# Fitting two helices to a pyrin domain-containing protein

How does a binder cover oily side chains while also satisfying the charges and polar groups around them? This site on a pyrin domain-containing protein from Pelobates combines helical isoleucines, arginines, acidic residues and a loop with exposed backbone.

The target sequence: MARTTRGLILSALEDLLEVDFRRFKNHLNDATIITGFGPIPRGRLENADRMDTANIVYNHFSERNSLIATIITLEAIDQRSLADRLRNEIPANYQADLR

The starting design, a 70-residue minibinder: SSRLKLNPEEREELLREFNEFAREVNRRFDALFDRAEAEGSPEAYLFVAELLIEVQKVLQGILREIASAN

Backbone model:
Amino acid sequence: MARTTRGLILSALEDLLEVDFRRFKNHLNDATIITGFGPIPRGRLENADRMDTANIVYNHFSERNSLIATIITLEAIDQRSLADRLRNEIPANYQADLR
Amino acid sequence: SSRLKLNPEEREELLREFNEFAREVNRRFDALFDRAEAEGSPEAYLFVAELLIEVQKVLQGILREIASAN
Repeated sequence: MARTTRGLILSALEDLLEVDFRRFKNHLNDATIITGFGPIPRGRLENADRMDTANIVYNHFSERNSLIATIITLEAIDQRSLADRLRNEIPANYQADLR
Repeated sequence: SSRLKLNPEEREELLREFNEFAREVNRRFDALFDRAEAEGSPEAYLFVAELLIEVQKVLQGILREIASAN
């Protein structure tokens, strides 16, 4: 079972249709997701696949903020089902890290 | 379009002040997460995470209002 933050992000991106994955990347480029962290530059995202994008998000935000940013972005592009799945993973993911 | 009326200098100053405030908010959340981790409380950790999500949505709205003021 992948209980890492990066693994959870990747799993969510893998479940996006191609059109929705493009929307996800566009939102990361166009918007400030978490105030205090800048938008991710278009040059980094333009040709990024889902694995690349998960790594970029993980490294651009702090570990715990990268999951939060992913949830916020999924909600912003109307992917509520996937966002809710990630919300439900928060206790198990961080509980494992805390123990 | 923003309901705020700011000249360019006022807008730049308010954006600068807001970004400083937002960075302090981020630092305070990091401290809350650290406390929840130290206590070993998955309930506290989830509460802090859910609060951060909602607070970031509010901060985004405020940032948008200031950035578009004129």

All structures and binding effects here are model predictions, and experiments might tell a different story. Each variant is made from the incumbent, the best design so far, and judged against it. Residues belong to the binder unless marked as the target's.

## 1. R23→F

What does an aromatic ring do at this first-helix position? R23→F is predicted to leave binding about the same, so the incumbent stays. Arginine only grazes target G36, and phenylalanine finds no lasting partner, suggesting a peripheral position.

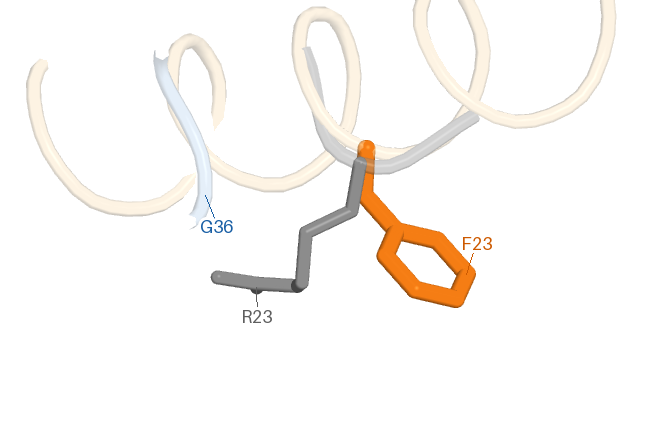
R23→F near target G36, with the old side chain gray, the new one orange and the target blue. Here and below, any dashes link polar atoms that lie close in one sampled model; the text follows the consensus of the predictions, so the two can differ.

## 2. A22→S

How much can one hydroxyl on the first helix matter? A22→S is predicted to strengthen binding greatly and is kept. Serine preserves alanine's packing against target T35 and adds a hydrogen bond to it, plausibly securing the loop. Elsewhere, F18 settles against that threonine and backbone hydrogen bonds form with target R64 and Y94, although E54 loses its salt bridge to target R87.

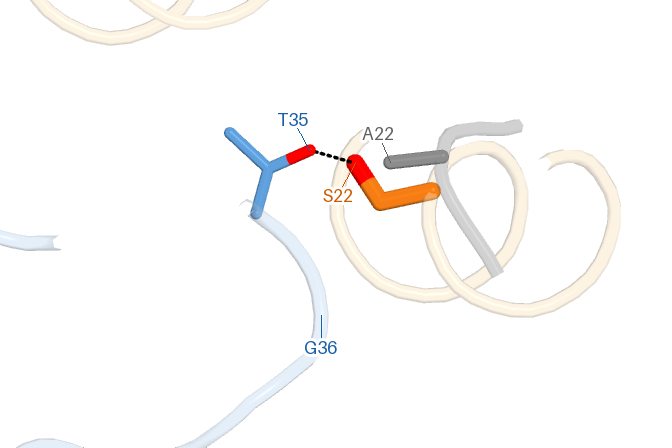
A22→S beside target T35 and G36.

## 3. R23→H + I53→N

What follows from a polar replacement on each helix? R23→H + I53→N is predicted to weaken binding severely and is discarded. I53 had rested against target I68, I72 and R87, whereas R23 hardly reached the target. Lost nonpolar packing is a reasonable suspect, but the variant cannot be placed reliably.

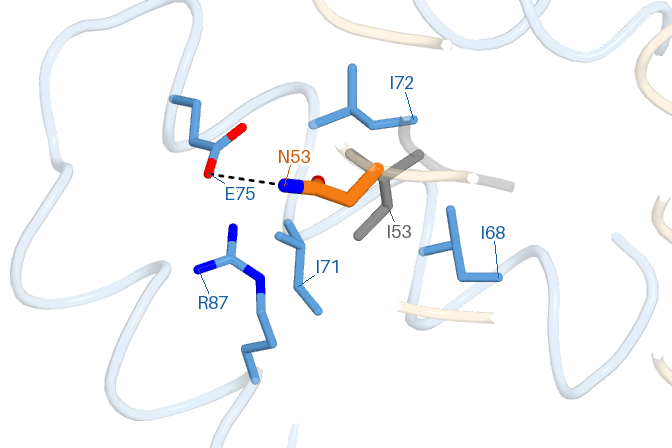
I53→N among target I68, I71, I72, E75 and R87.

## 4. I53→A

Suppose position 53 stays nonpolar but shrinks? I53→A is predicted to weaken binding sharply, and the incumbent stands. Again no dependable bound arrangement emerges. A methyl group probably cannot fill the space that isoleucine occupies against target I68 and I72.

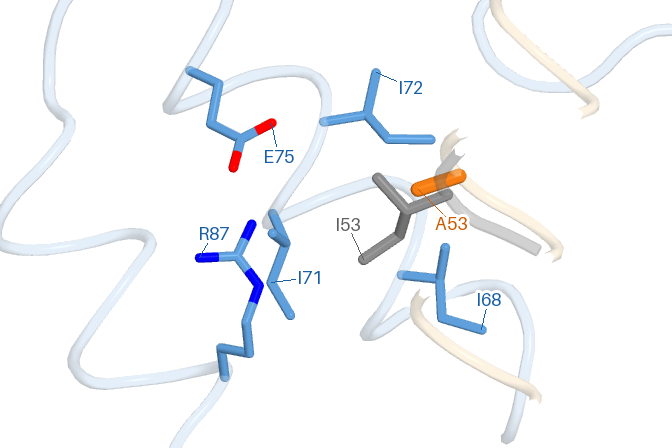
I53→A among target I68, I71, I72, E75 and R87.

## 5. D30→E

Does length matter when charge stays constant? D30→E is predicted to strengthen binding, giving a new incumbent. This first-helix acid keeps its salt bridge to target R64 and trades a backbone hydrogen bond with that arginine for a hydrogen bond to target S62. Y45 also gains a hydrogen bond to target R64, so the extra reach may better organize this polar cluster.

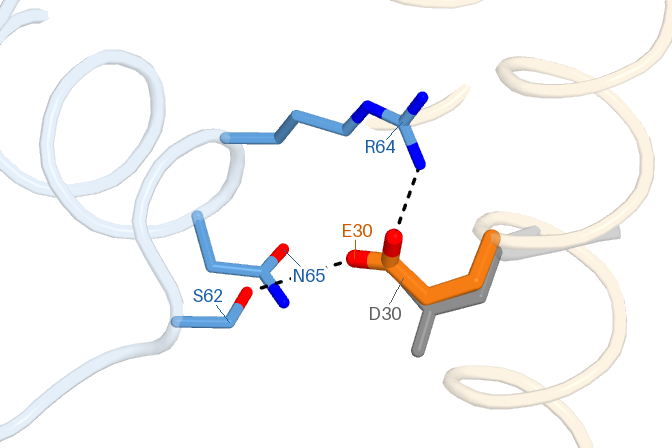
D30→E near target S62, R64 and N65.

## 6. E37→A + K57→Y

What happens when two charges are removed? E37→A + K57→Y is predicted to strengthen binding, and both replacements carry forward. On the first helix, alanine gives up a salt bridge to target R64 and a backbone hydrogen bond to target Y94, but packs against target Y94 and L98. On the second, where lysine only brushed target E75, tyrosine hydrogen-bonds to it and leans on target I72. L46 also meets target P91. Added packing may explain the gain, though neither replacement can be credited alone.

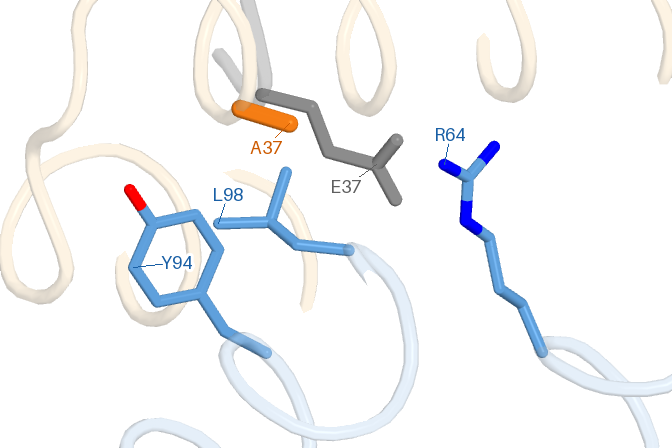
E37→A near target R64, Y94 and L98.

## 7. I53→S

How does a small hydroxyl-bearing residue fare at position 53? I53→S is predicted to weaken binding greatly, so isoleucine stays. Its contacts with target I68, I71 and R87 give way to an uncertain placement. Like the asparagine and alanine variants, this one suggests a need for nonpolar bulk.

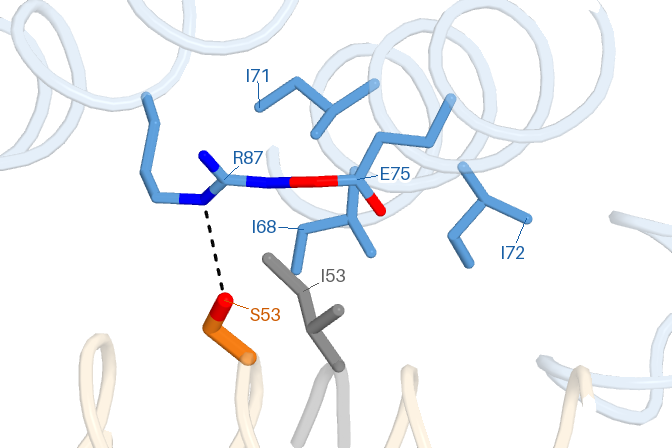
I53→S among target I68, I71, I72, E75 and R87.

## 8. Y57→F + Q60→N

What if two second-helix side chains are trimmed? Y57→F + Q60→N is predicted to weaken binding and is set aside. The shorter amide still hydrogen-bonds to the backbone of target I33. Phenylalanine, however, holds neither target E75 nor target I72, and L46 leaves target P91. Tyrosine's hydroxyl may position its ring, although the pair's effects cannot be separated.

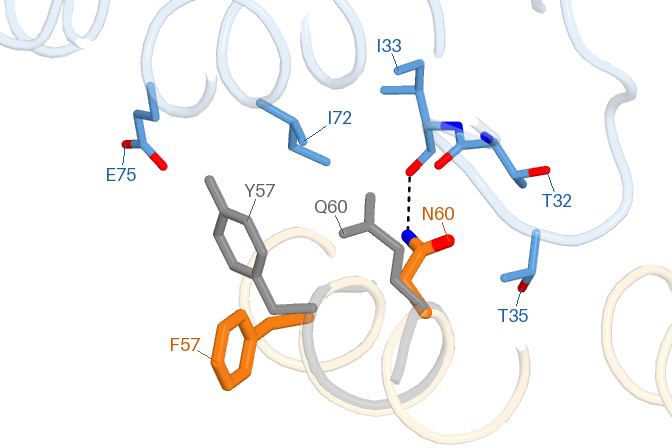
Y57→F + Q60→N with target T32, I33, T35, I72 and E75.

## 9. E54→N + L59→Y

And if the second helix loses an acid and gains a ring? E54→N + L59→Y is predicted to weaken binding substantially, leaving the incumbent in place. Position 54 loses only a marginal contact with target R87. Tyrosine packs against target T35 as leucine did, but Q56 loses a hydrogen bond to that threonine, perhaps because the ring crowds the loop.

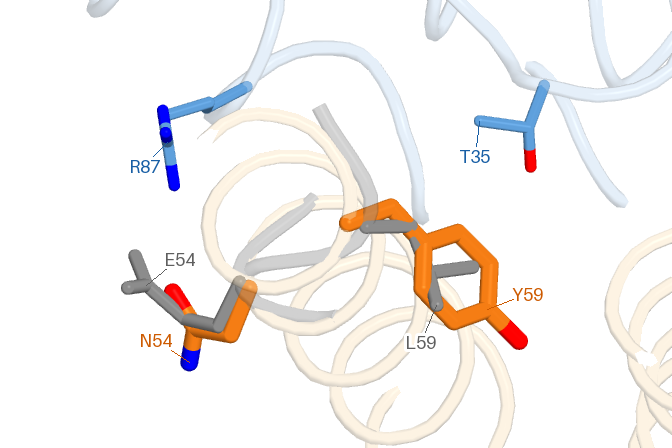
E54→N + L59→Y with target T35 and R87.

## 10. F33→R + L52→R

What comes of exchanging two hydrophobic residues for arginines? With F33→R + L52→R, predicted binding is essentially unchanged, and neither is adopted. R33 still packs against target R64, now bringing like charges together, and forms salt bridges with target E63 and D97. R52 retains contact with target I68 and hydrogen-bonds to target N65. E30 gains other contacts but loses its salt bridge to target R64. Gains and costs may cancel.

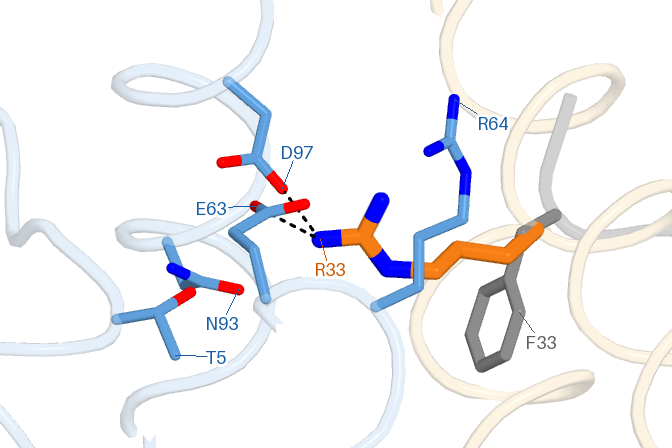
F33→R near target E63, R64, N93 and D97.

## 11. S22→E

How does a longer, charged side chain fare at position 22? S22→E is predicted to weaken binding sharply, so serine remains. Glutamate still touches target T35, but hydrogen-bonds to the backbone of target G36 instead. F18 and L63 lose their packing against target T35 and T32, respectively, suggesting that the larger residue disturbs the fit around the loop.

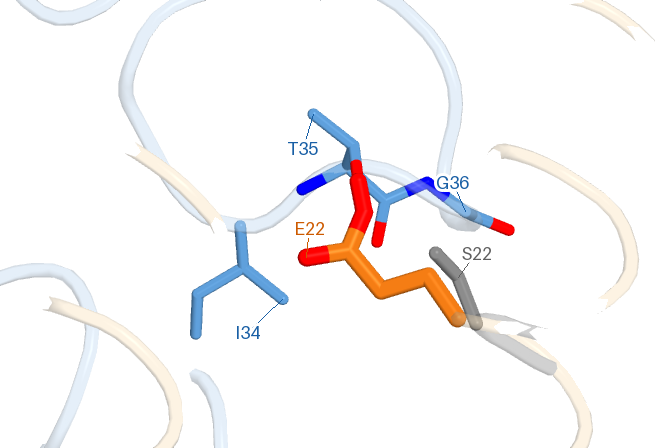
S22→E beside target I34, T35 and G36.

## 12. E30→R + Y45→F

What about reversing a charge while removing a hydroxyl? E30→R + Y45→F is predicted to weaken binding greatly and is dropped. Position 30 loses its salt bridge to target R64 and finds no stable substitute. On the second helix, phenylalanine keeps tyrosine's packing against target I90 and Y94 and touches target R64, but the hydrogen bonds to target R64 and D97 disappear. Either loss could undermine this polar cluster.

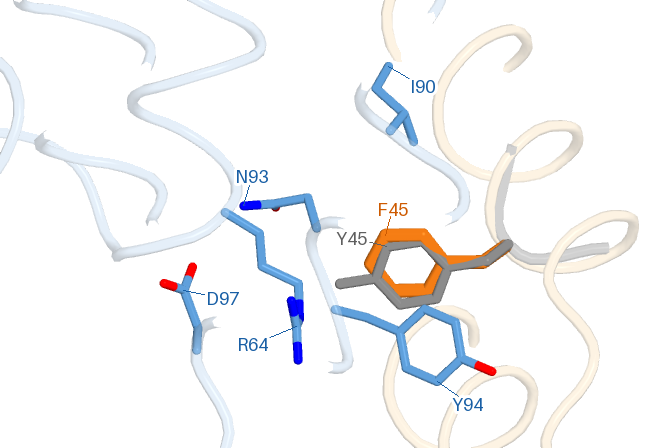
Y45→F among target R64, I90, N93, Y94 and D97.

## 13. Q56→T

How does a short, branched polar residue compare with glutamine? Q56→T is predicted to weaken binding severely, and the incumbent holds. Threonine preserves this second-helix position's packing against target I34 and I72, but loses the hydrogen bonds to the backbone and side chain of target T35. It probably lacks the reach.

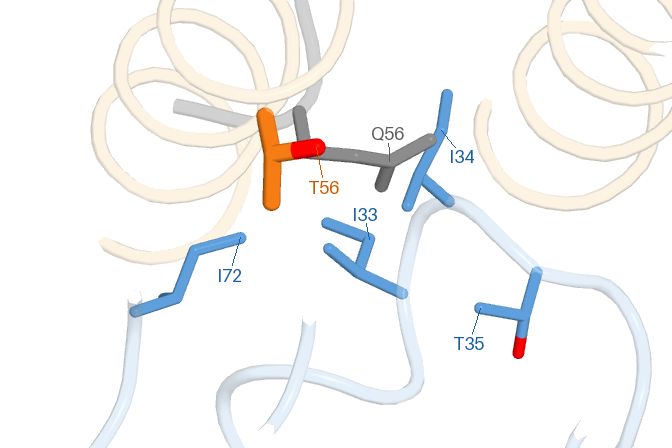
Q56→T beside target I33, I34, T35 and I72.

## 14. F33→L + L63→M

Does shape matter when both replacements stay hydrophobic? F33→L + L63→M is predicted to weaken binding greatly and is not retained. Leucine still lies against target R64, but E30's salt bridge to that arginine disappears. Methionine abandons target T32 and only skims target T35. A poorer fit at either position could be responsible.

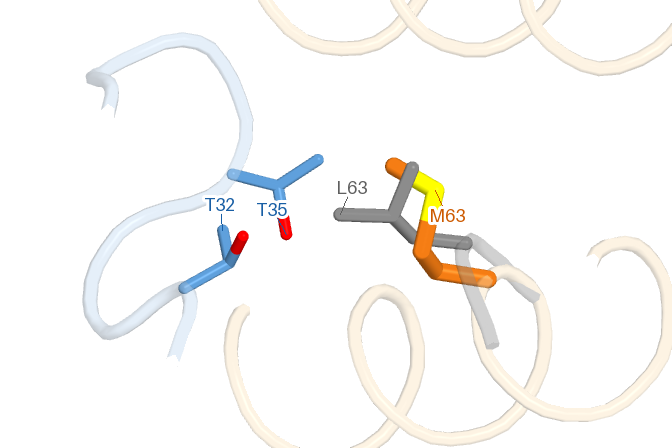
L63→M near target T32 and T35.

## 15. Q56→E

What if position 56 keeps its length but becomes acidic? Q56→E is predicted to weaken binding, though less than threonine, so glutamine stays. Packing against target I34 and I72 survives, as does the bond to the backbone of target T35. However, positions 56 and 22 both lose their hydrogen bonds to that threonine's side chain. The network seems to prefer an amide, which can both donate and accept.

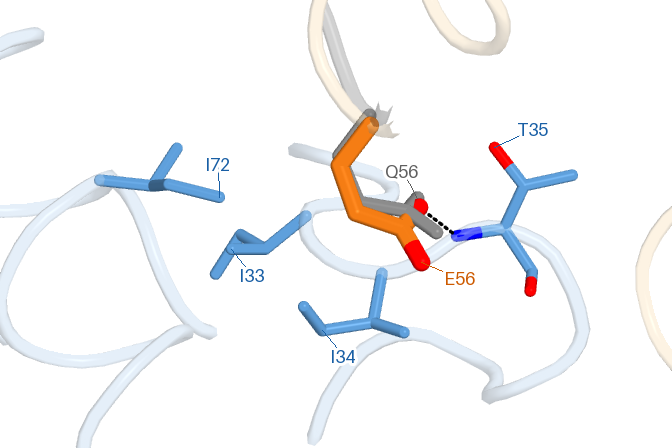
Q56→E beside target I33, I34, T35 and I72.

## 16. F18→D

What happens when a first-helix ring becomes a small acid? F18→D is predicted to weaken binding drastically and is rejected. Phenylalanine rests against target T35, while aspartate makes no persistent contact. The ring may shelter the neighboring hydrogen bonds from water.

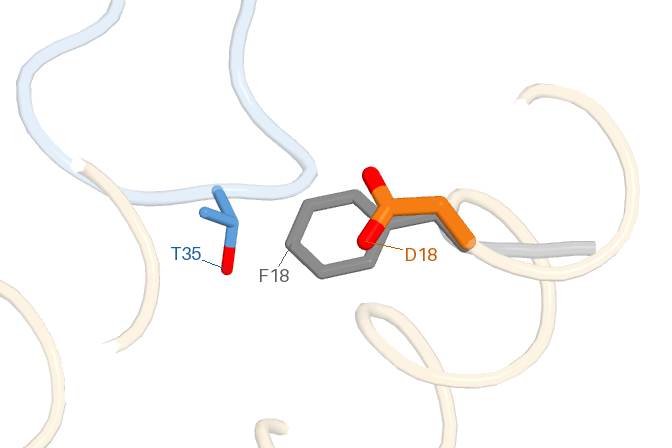
F18→D near target T35.

## What does this target want?

The best design carries A22→S + D30→E + E37→A + K57→Y and is predicted to bind far more strongly than the start, with a confidently modelled interface.

Its sequence: SSRLKLNPEEREELLREFNEFSREVNRRFEALFDRAAAEGSPEAYLFVAELLIEVQYVLQGILREIASAN

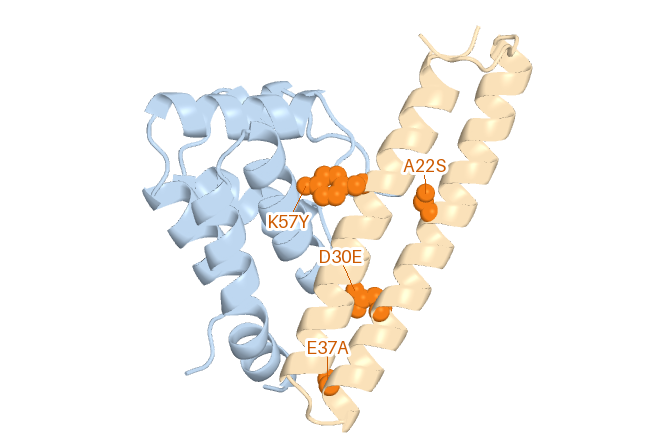
The final complex, with the target pale blue, the binder pale orange and side chains that differ from the start as orange spheres.

At the target's loop, the predictions favor hydrogen bonds surrounded by packing. A small hydroxyl at 22 and amides at 26 and 56 engage target T35, while Q60 bonds to the backbone of target I33. F18, L59 and L63 supply nonpolar cover.

Along the target's helices, they favor nonpolar bulk at 53, accompanied by Y45, L46 and A49 against target I90. Alanine at 37 and tyrosine at 57 are favored as a pair. Acids at 30 and 34 meet target R64, with glutamate preferred at 30, and E50 meets target R87.

The predictions argue against shrinking I53, shortening Q56, or placing acids at 18, 22 or 56. They also discourage the paired changes at 30 and 45, 33 and 63, 54 and 59, and 57 and 60, where individual responsibility remains unresolved.